The target is a DUF6894 domain-containing protein from Alphaproteobacteria, and the sequence used here may be just one domain of it.

Target sequence: MAYTLMPLFFFNVFNDAVTMDDEGAELVDAQAARAHAVKNARSLAAECVLHGYFIASNRIEIEDENRVVVDTVRFDEAVDLRP

The binder is a nanobody, numbered sequentially along its chain rather than by an antibody scheme.

Starting sequence: QVQLVESGGGLVQAGDSLRLSCAASGRLSSNYQYGWFRQALGKEREFVAVIILFFGRTYYTDSVKGRFTISRDNAKNTVYLQMNSLKPEDTAVYYCARSRLFLLFYTDDPDDYGYWGQGTQVTVSS

This is the structural model for those sequences.
């Protein structure tokens, strides 16, 4: 069995500021990267809710090793909003 | 890459106060958590305090609540730990740490912190 390198992903946060991920994380695939982004978006959203607001269009952009955006997780995608 | 440098440790008497400083080499970004951990001789590193910069929310381990205060000065890229009413049990090497970006929620697990300072010794004699 050949050794498989895990892809590197970067997680950039777009909220009241832009925070670029200089470290990245090695994850098994893009689905794993999305799961991590959803968890972090929910954590940020929870802090906003504790302060009385929620900004649906805040997002985390996921880049691959070539710094190409391969997925975007909006806070209103990470948190299931119900009427 | 961020570098963290602690200062302010020393030898003090029980009941004294000390303020530890953690100077970051870059700007304190609102999307990180900065924390203090400590390690007494022969023991595992333990969580002391954390500040989530986004809202300035703070958390403390039970043994330091009411005595220790974590704070920050964004202009100086510095996080502080004000330690009042020190006890001999507070004797340890104190470490400043910063979370990884995609761990933007409260965590007291050292493995969730990606950057660490060299540590500063605090010794409290009875």
């Amino acid at each position: 069995m050949a050794y498989t390198l895990m892809p590197l992903f970067f997680f950039n946060v777009f909220n009241d500021a832009v925070t670029m991920d200089d470290e990245g994380a090695e994850l098994v695939d893009a689905q794993a990267a999305r799961a991590h982004a959803v968890k972090n978006a929910r954590s940020l959203a929870a802090e906003c809710v504790l302060h009385g607001y929620f900004i649906a269009s805040n997002r985390i952009e996921i880049e691959d090793e070539n710094r190409v955006v391969v997925d975007t997780v909006r806070f209103d995608e990470a948190v299931d909003l119900r009427p | 890459q961020v570098q963290l440098v602690e200062s302010g440790g020393g030898l003090v008497q029980a009941g004294d106060s000390l303020r530890l400083s953690c100077a970051a080499s870059g700007r304190l970004s609102s999307n990180y958590q900065y924390g203090w951990f400590r390690q007494a001789l022969g023991k595992e590193r333990e969580f002391v305090a954390v500040i989530i910069l986004f809202f300035g929310r703070t958390y403390y381990t039970d043994s330091v609540k009411g005595r220790f205060t974590i704070s920050r000065d964004n202009a100086k890229n510095t996080v502080y730990l004000q330690m009042n009413s020190l006890k001999p049990e507070d004797t340890a090497v104190y470490y400043c740490a910063r979370s990884r970006l995609f761990l933007l929620f409260y965590t007291d697990d050292p493995d969730d912190y990606g950057y660490w300072g060299q540590g500063t010794q605090v010794t409290v004699s009875s």

The site on the target combines a helix bearing His36, Lys39, Asn40, Leu44 and Glu47, a strand bearing hydrophobic Phe11 and Val13, and a loop bearing Asn15, Thr19 and acidic Asp21 and Glu23. Nothing here was measured: all structures and effects come from a prediction model. Each variant is built on and compared with the baseline, the best design so far. Substitutions are always in the nanobody, and the residues they touch are always the target's.

Problem. Leu101 in CDR3 rests against Val13 and Asp21, while Ile52 in CDR2 has no lasting contact. What follows from Ile52 to Leu with Leu101 to Thr?

Solution. Predicted binding is reduced, and the model cannot place the variant confidently. The smaller, more polar threonine may cover Val13 poorly, but the two substitutions cannot be separated.

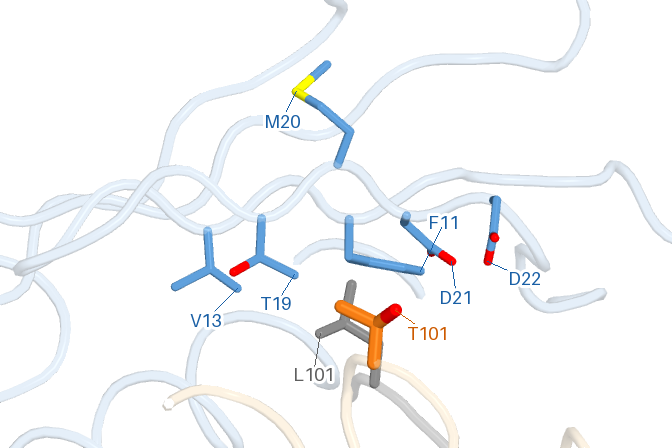
Leu101 to Thr near the target's Phe11, Val13 and Asp21, with the old side chain gray, the new one orange and target residues blue. Here and below, any dashes link polar atoms that lie close in one sampled model; only those that persist from model to model count as bonds in the text.

Problem. Phe55 in CDR2 lies against Glu47, Cys48 and His51. How does Phe55 to Leu fare alongside Leu101 to Asn, at the contact with Val13 and Asp21?

Solution. The variant comes out behind in the prediction, without a reliable pose. Both substitutions remove hydrophobic surface, a plausible cost.

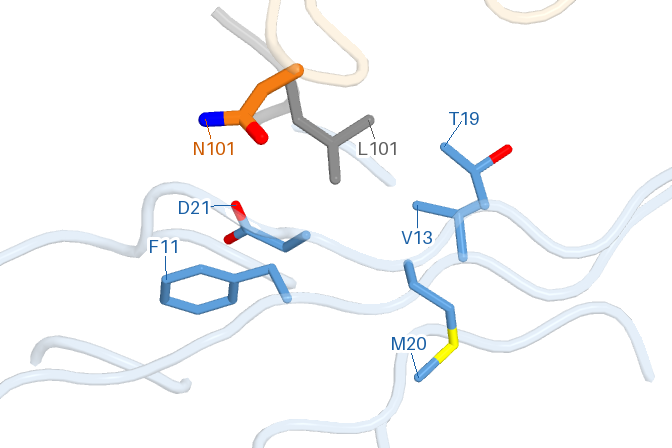
Leu101 to Asn, shown with the target's Phe11, Val13 and Asp21.

Problem. Asn31 in CDR1 touches Val13 and hydrogen-bonds to Asn15 and Thr19; Arg57 in CDR2 forms a salt bridge with Glu47. What do Asn31 to Asp and Arg57 to Leu do?

Solution. The modelled interaction gets weaker and the placement becomes uncertain. Leucine cannot form the salt bridge, and both substitutions make the binder more negative, which probably suits this acidic site poorly.

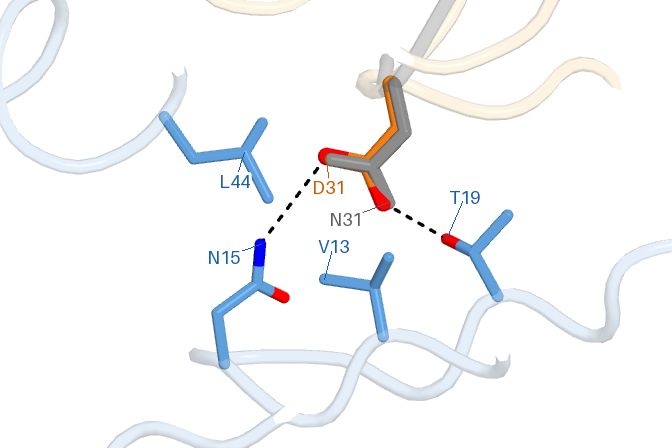
Asn31 to Asp beside the target's Val13, Asn15 and Thr19.

Problem. Phe105 in CDR3 leans on Lys39. What happens with Phe105 to Trp, plus Ile52 to Leu at a position without steady contacts?

Solution. Predicted binding is essentially unchanged. Neither new residue holds on to the target, and Leu104 leaves Leu44. Meanwhile Phe54 reaches Asp16 and Arg98 pairs with Asp22, perhaps offsetting the losses.

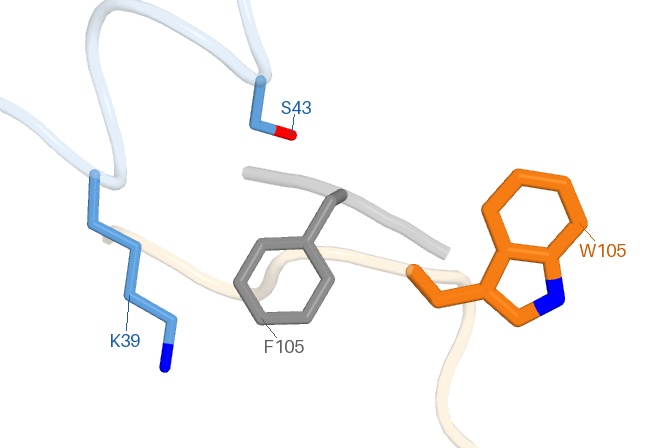
Phe105 to Trp near the target's Lys39 and Ser43.

Problem. How does Phe105 to Leu alone fare at that same Lys39 contact?

Solution. The prediction puts it about level with the baseline. Leu105 only grazes Ser43 and Glu47, so the ring's contact with Lys39 seems to contribute little in this pose.

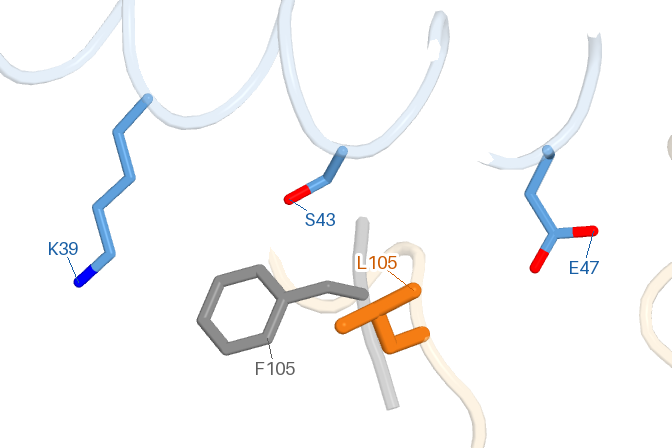
Phe105 to Leu with the target's Lys39, Ser43 and Glu47.

Problem. Leu104 in CDR3 lies against Asn40 and Leu44, its backbone hydrogen-bonded to Asn40. What comes of Leu104 to Glu with Leu101 to Phe, beside Val13 and Asp21?

Solution. Predicted binding is weaker, and no dependable pose emerges. A charge against hydrophobic Leu44 is likely costly, though the bulkier ring at 101 could also interfere.

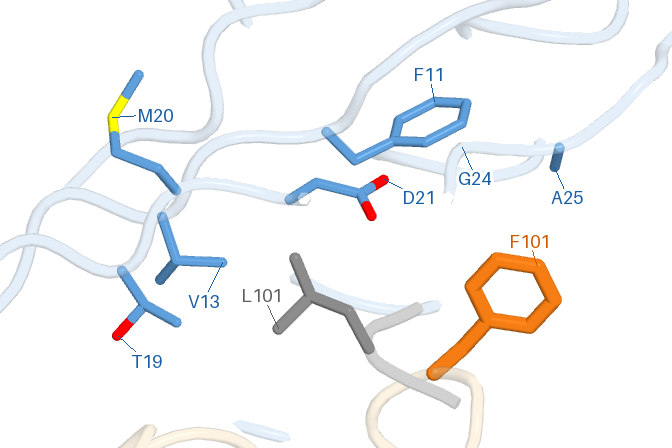
Leu101 to Phe among the target's Phe11, Val13, Asp21 and Ala25.

Problem. Take the same two leucines, one at Val13 and Asp21, the other at Asn40 and Leu44. What about Leu101 to Gly with Leu104 to Phe?

Solution. This variant comes out far ahead in the prediction and becomes the baseline. The pose shifts. Phe104 keeps the Asn40 and Leu44 contacts and adds a backbone hydrogen bond to Ser43, while Gly101 just brushes Ala25. Phe102 trades Phe11 for Thr19 and Asp21, and Phe55 reaches Ser43. The larger ring may fill the space by the helix better, or glycine may let the loop resettle.

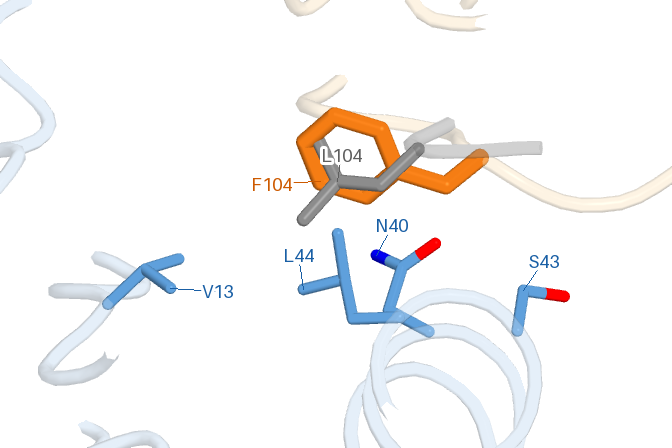
Leu104 to Phe with the target's Val13, Asn40, Ser43 and Leu44.

Problem. Gly101 now skims Ala25, and Phe102 lies on Thr19 and Asp21, with backbone hydrogen bonds to His36 and Asn40. What is the effect of Gly101 to Leu with Phe102 to Met?

Solution. The modelled interaction gets much weaker. Leu101 settles against Ala25, Leu27 and His36. Met102 keeps the backbone bonds and touches Phe11 and Asn40, but leaves Thr19 and Asp21. Phe55 loses Ser43, Phe105 loses His36, and Tyr115 loses a hydrogen bond to Glu23. Flexible methionine may be a poor replacement for a broad ring.

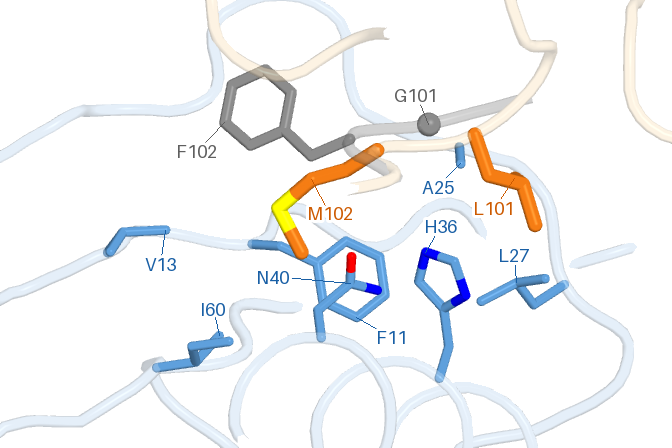
Phe102 to Met and Gly101 to Leu near the target's Phe11, Ala25, Leu27, His36 and Asn40.

Problem. Leu103 lightly touches His36 and Asn40, and Phe105 covers His36, Lys39 and Asn40. How do Leu103 to Asn and Phe105 to Pro fare?

Solution. Predicted binding is greatly reduced, with no trustworthy placement. Proline constrains the backbone and could distort the stretch that hydrogen-bonds to the helix; asparagine also removes hydrophobic surface.

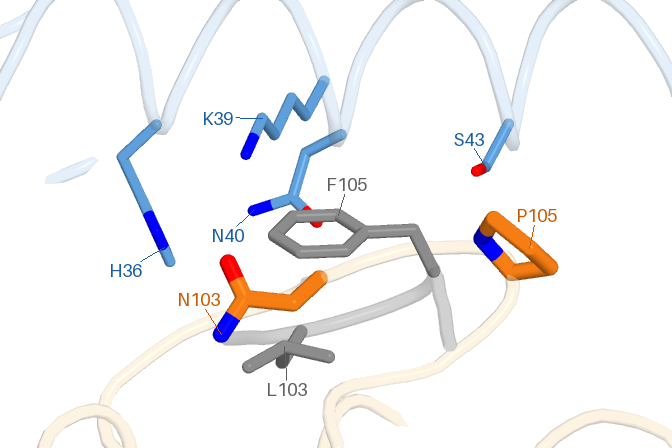
Phe105 to Pro and Leu103 to Asn, laid onto the baseline's pose, by the target's His36, Lys39, Asn40 and Ser43.

Problem. Phe54 in CDR2 sits against Leu44, and Arg100 in CDR3 brushes the loop from Glu23 to Glu26. What do Phe54 to Tyr and Arg100 to Tyr bring?

Solution. The variant falls far behind in the prediction. Tyr54 keeps Leu44 and hydrogen-bonds to Asn15, but Tyr100 finds no steady partner. Phe102 gains Phe11 and Val13, while Phe55 loses Ser43. Removing a positive charge beside the acidic loop may outweigh the gains.

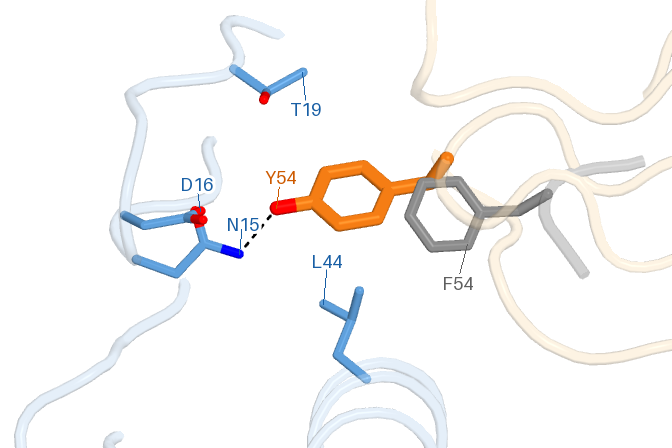
Phe54 to Tyr with the target's Asn15, Asp16, Thr19 and Leu44.

Problem. What does Phe54 to Leu do by itself, at the contact with Leu44?

Solution. Predicted binding is improved, and the substitution is carried forward. Leu54 only grazes Leu44, so the contacts do not explain the gain. Perhaps a smaller side chain fits more easily here.

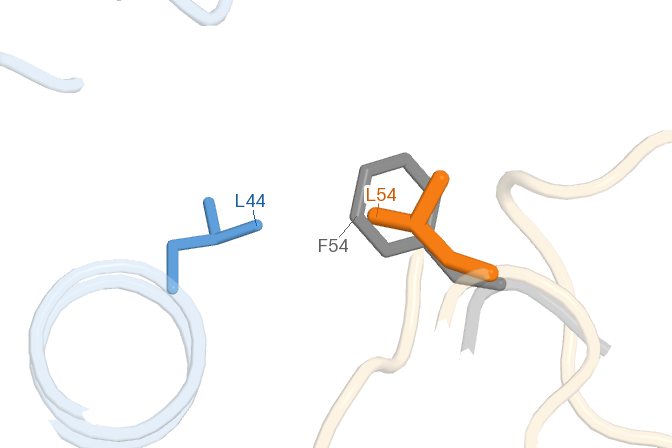
Phe54 to Leu beside the target's Leu44.

Problem. Asn31 now touches Thr19 only faintly, as Gly101 does Gly24 and Ala25. What results from Asn31 to Gly with Gly101 to Leu?

Solution. The modelled interaction gets stronger, giving a new baseline. Gly31 still skims Thr19, and Leu101 nestles against Ala25, Leu27 and His36. Arg100 gains a hydrogen bond to the Glu26 backbone and Phe102 adds Phe11 and Met20, although the Phe55 contact with Ser43 and the Tyr115 bond to Glu23 disappear. Leucine plausibly fills a hydrophobic patch. It made the same contacts alongside Met102, which points to methionine as that variant's likelier problem.

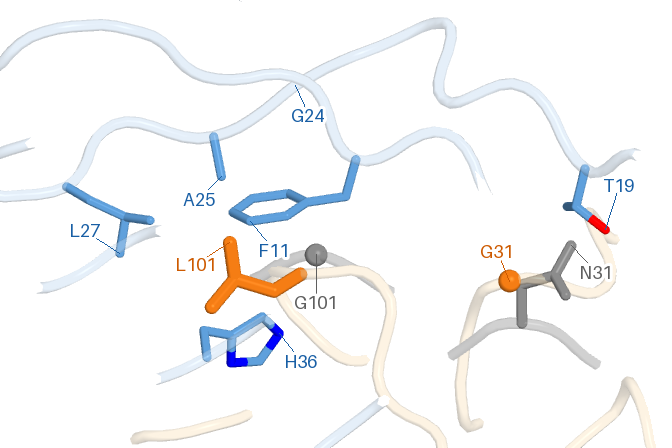
Gly101 to Leu and Asn31 to Gly with the target's Thr19, Ala25, Leu27 and His36.

Problem. Tyr32 in CDR1 brushes Asp21 and Glu23; Phe104 lies against Val13, Asn40 and Leu44, with a backbone bond to Asn40. How do Tyr32 to Arg and Phe104 to Leu compare?

Solution. Predicted binding is much weaker, even though Arg32 forms a salt bridge with Asp21. Leu104 stays on the helix and bonds to Ser43 through its backbone, but no longer reaches Val13, and Phe102 loses Met20. The ring's span from helix to strand may matter, as may the tyrosine.

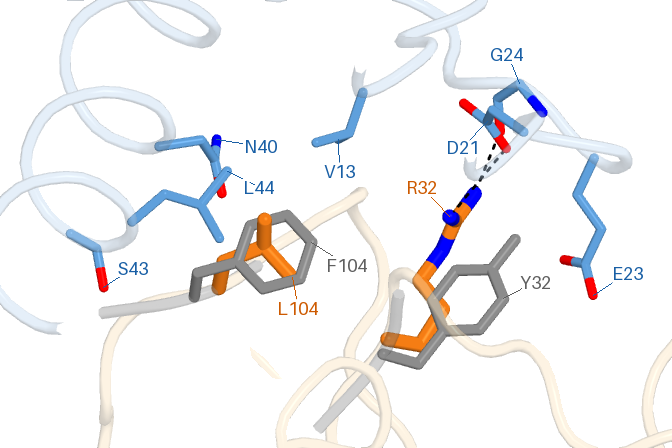
Phe104 to Leu and Tyr32 to Arg near the target's Val13, Asp21, Asn40 and Leu44.

Problem. Tyr115 in CDR3 has only a glancing contact with Glu23. What does Tyr115 to Phe do?

Solution. Predicted binding stays about the same, and the baseline stands. Phe115 grazes Glu23 too, suggesting that the hydroxyl adds little.

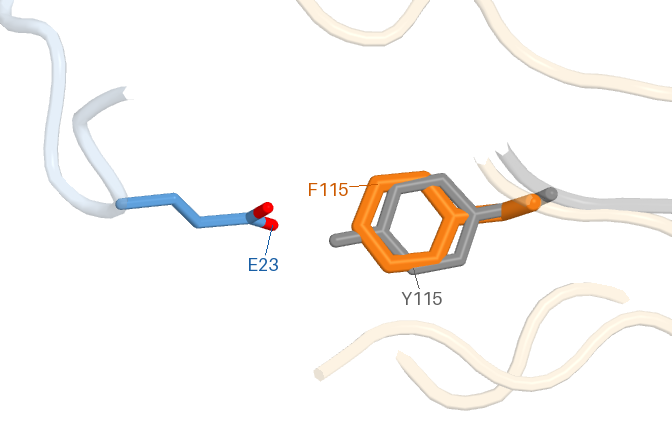
Tyr115 to Phe next to the target's Glu23.

Problem. Phe55 rests on Leu44 and Glu47. Phe102 spans Phe11, Val13, Thr19, Met20 and Asp21. What happens with Phe55 to Leu and Phe102 to Leu?

Solution. The prediction puts this variant far behind. Leu55 loses Leu44. Leu102 retains its backbone bonds, but of that patch keeps only Phe11 and Asp21, and Arg100 releases Glu26. Tyr32 gains a hydrogen bond to Asp21, and Phe104 and Phe105 engage Ser43, apparently too little to replace the rings' coverage.

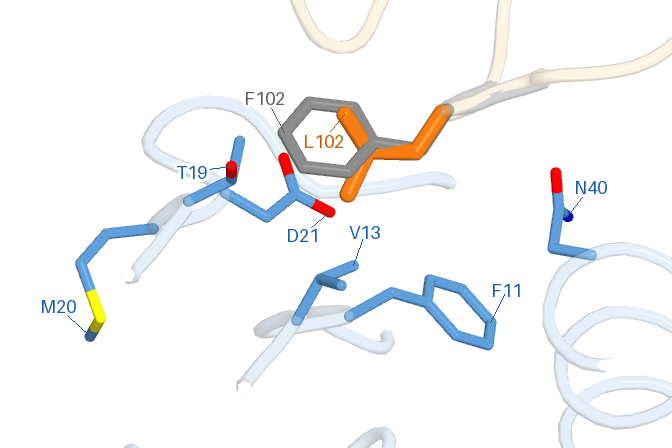
Phe102 to Leu among the target's Phe11, Val13, Thr19, Met20 and Asp21.

Problem. Neither Ser29 in CDR1 nor Pro110 in CDR3 has a lasting contact in the baseline. What follows from Ser29 to Asn with Pro110 to Glu?

Solution. Predicted binding is stronger, and both substitutions are kept. Asn29 hydrogen-bonds to the Met20 backbone, probably helped by its longer reach. Glu110 makes no steady contact, though an indirect contribution is possible.

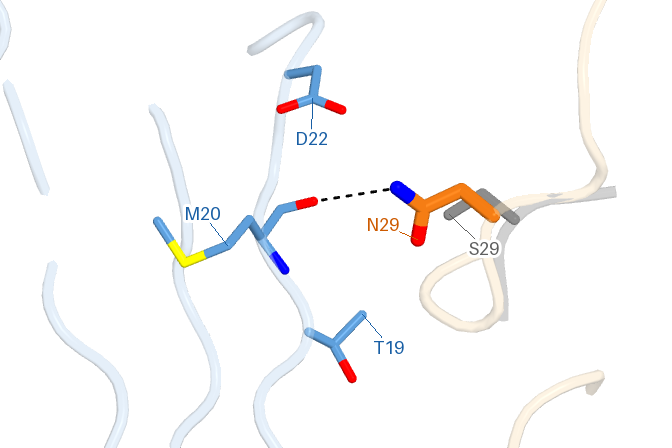
Ser29 to Asn by the target's Thr19, Met20 and Asp22.

Problem. Leu54 skims Asn15, Thr19 and Leu44, while Phe105 lies along Lys39, Asn40 and Ser43. How do Leu54 to Gly and Phe105 to Leu fare?

Solution. Predicted binding is reduced. Gly54 has no steady contact and Leu105 loses Asn40, while Phe104 gains a backbone bond to Ser43. Leucine at 105 was neutral earlier, so glycine may be too small or flexible at 54, but that comparison involved a different pose.

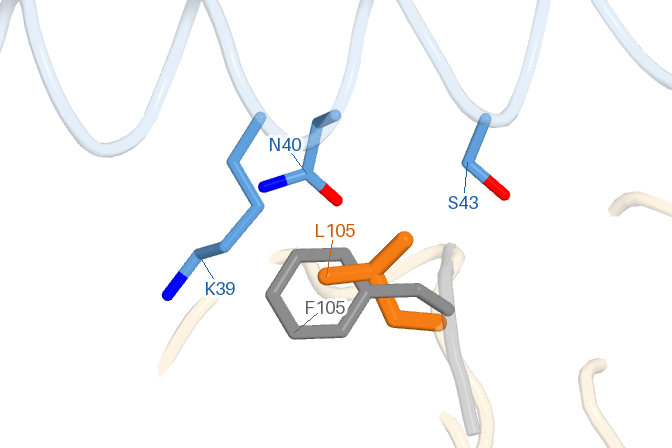
Phe105 to Leu with the target's Lys39, Asn40 and Ser43.

Problem. Tyr32 still brushes Asp21 and Glu23, and Ile52 still has no steady partner. What do Tyr32 to Lys and Ile52 to Leu produce?

Solution. The modelled interaction gets far weaker. The new residues' contacts resemble the old, but Arg27 loses a salt bridge to Asp22, and Asn29 and Arg100 lose their bonds to the target's backbone. Leu52 appeared earlier in a neutral variant, and both variants replacing Tyr32 fell far behind, so the tyrosine may brace the binding loops.

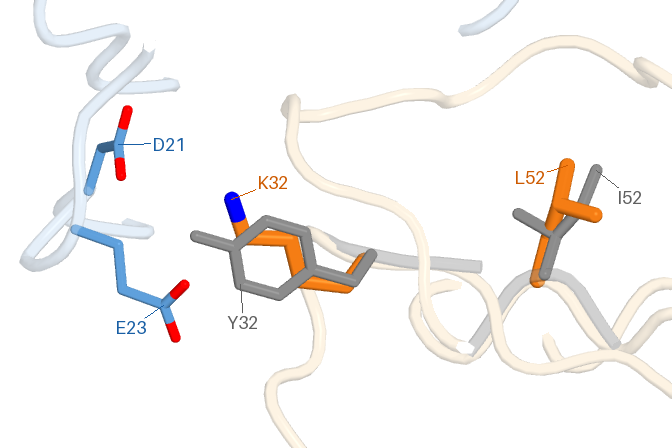
Tyr32 to Lys and Ile52 to Leu, shown with the target's Asp21 and Glu23.

The best design overall carries Ser29 to Asn, Asn31 to Gly, Phe54 to Leu, Leu104 to Phe and Pro110 to Glu, with Leu101 restored. It comes out far ahead of the start in the prediction, with a confidently modelled interface.

Final sequence: QVQLVESGGGLVQAGDSLRLSCAASGRLNSGYQYGWFRQALGKEREFVAVIILLFGRTYYTDSVKGRFTISRDNAKNTVYLQMNSLKPEDTAVYYCARSRLFLFFYTDDEDDYGYWGQGTQVTVSS

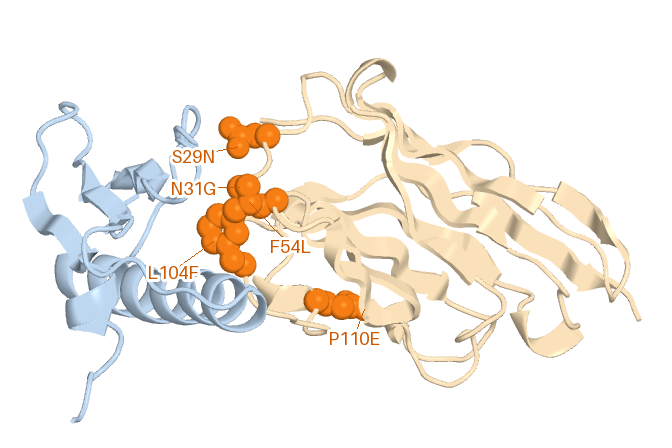
The final complex, with the target pale blue, the binder pale orange and side chains that differ from the start as orange spheres.

Against this target, the predictions favor a hydrophobic CDR3. Leu101 covers the target's Ala25, Leu27 and His36, Phe102 spreads over the strand and loop, and Phe104 links Val13 to Leu44. The backbone at 102 and 104 hydrogen-bonds to the helix, and Phe105 lies along it. In CDR2, they favor leucine at 54 and keeping Phe55 against Leu44 and Glu47.

Around that core, the favored design pairs the binder's Arg27, Arg57 and Arg98 with the target's Asp22, Glu47 and Glu23, respectively, while Asn29 and Arg100 bond to the loop's backbone. The predictions argue against shrinking the rings at 55, 102 or 104, putting a charge at 104 or proline at 105, removing Arg57 or Arg100, and trading Tyr32 for a positive residue, although each of these warnings rests on paired substitutions.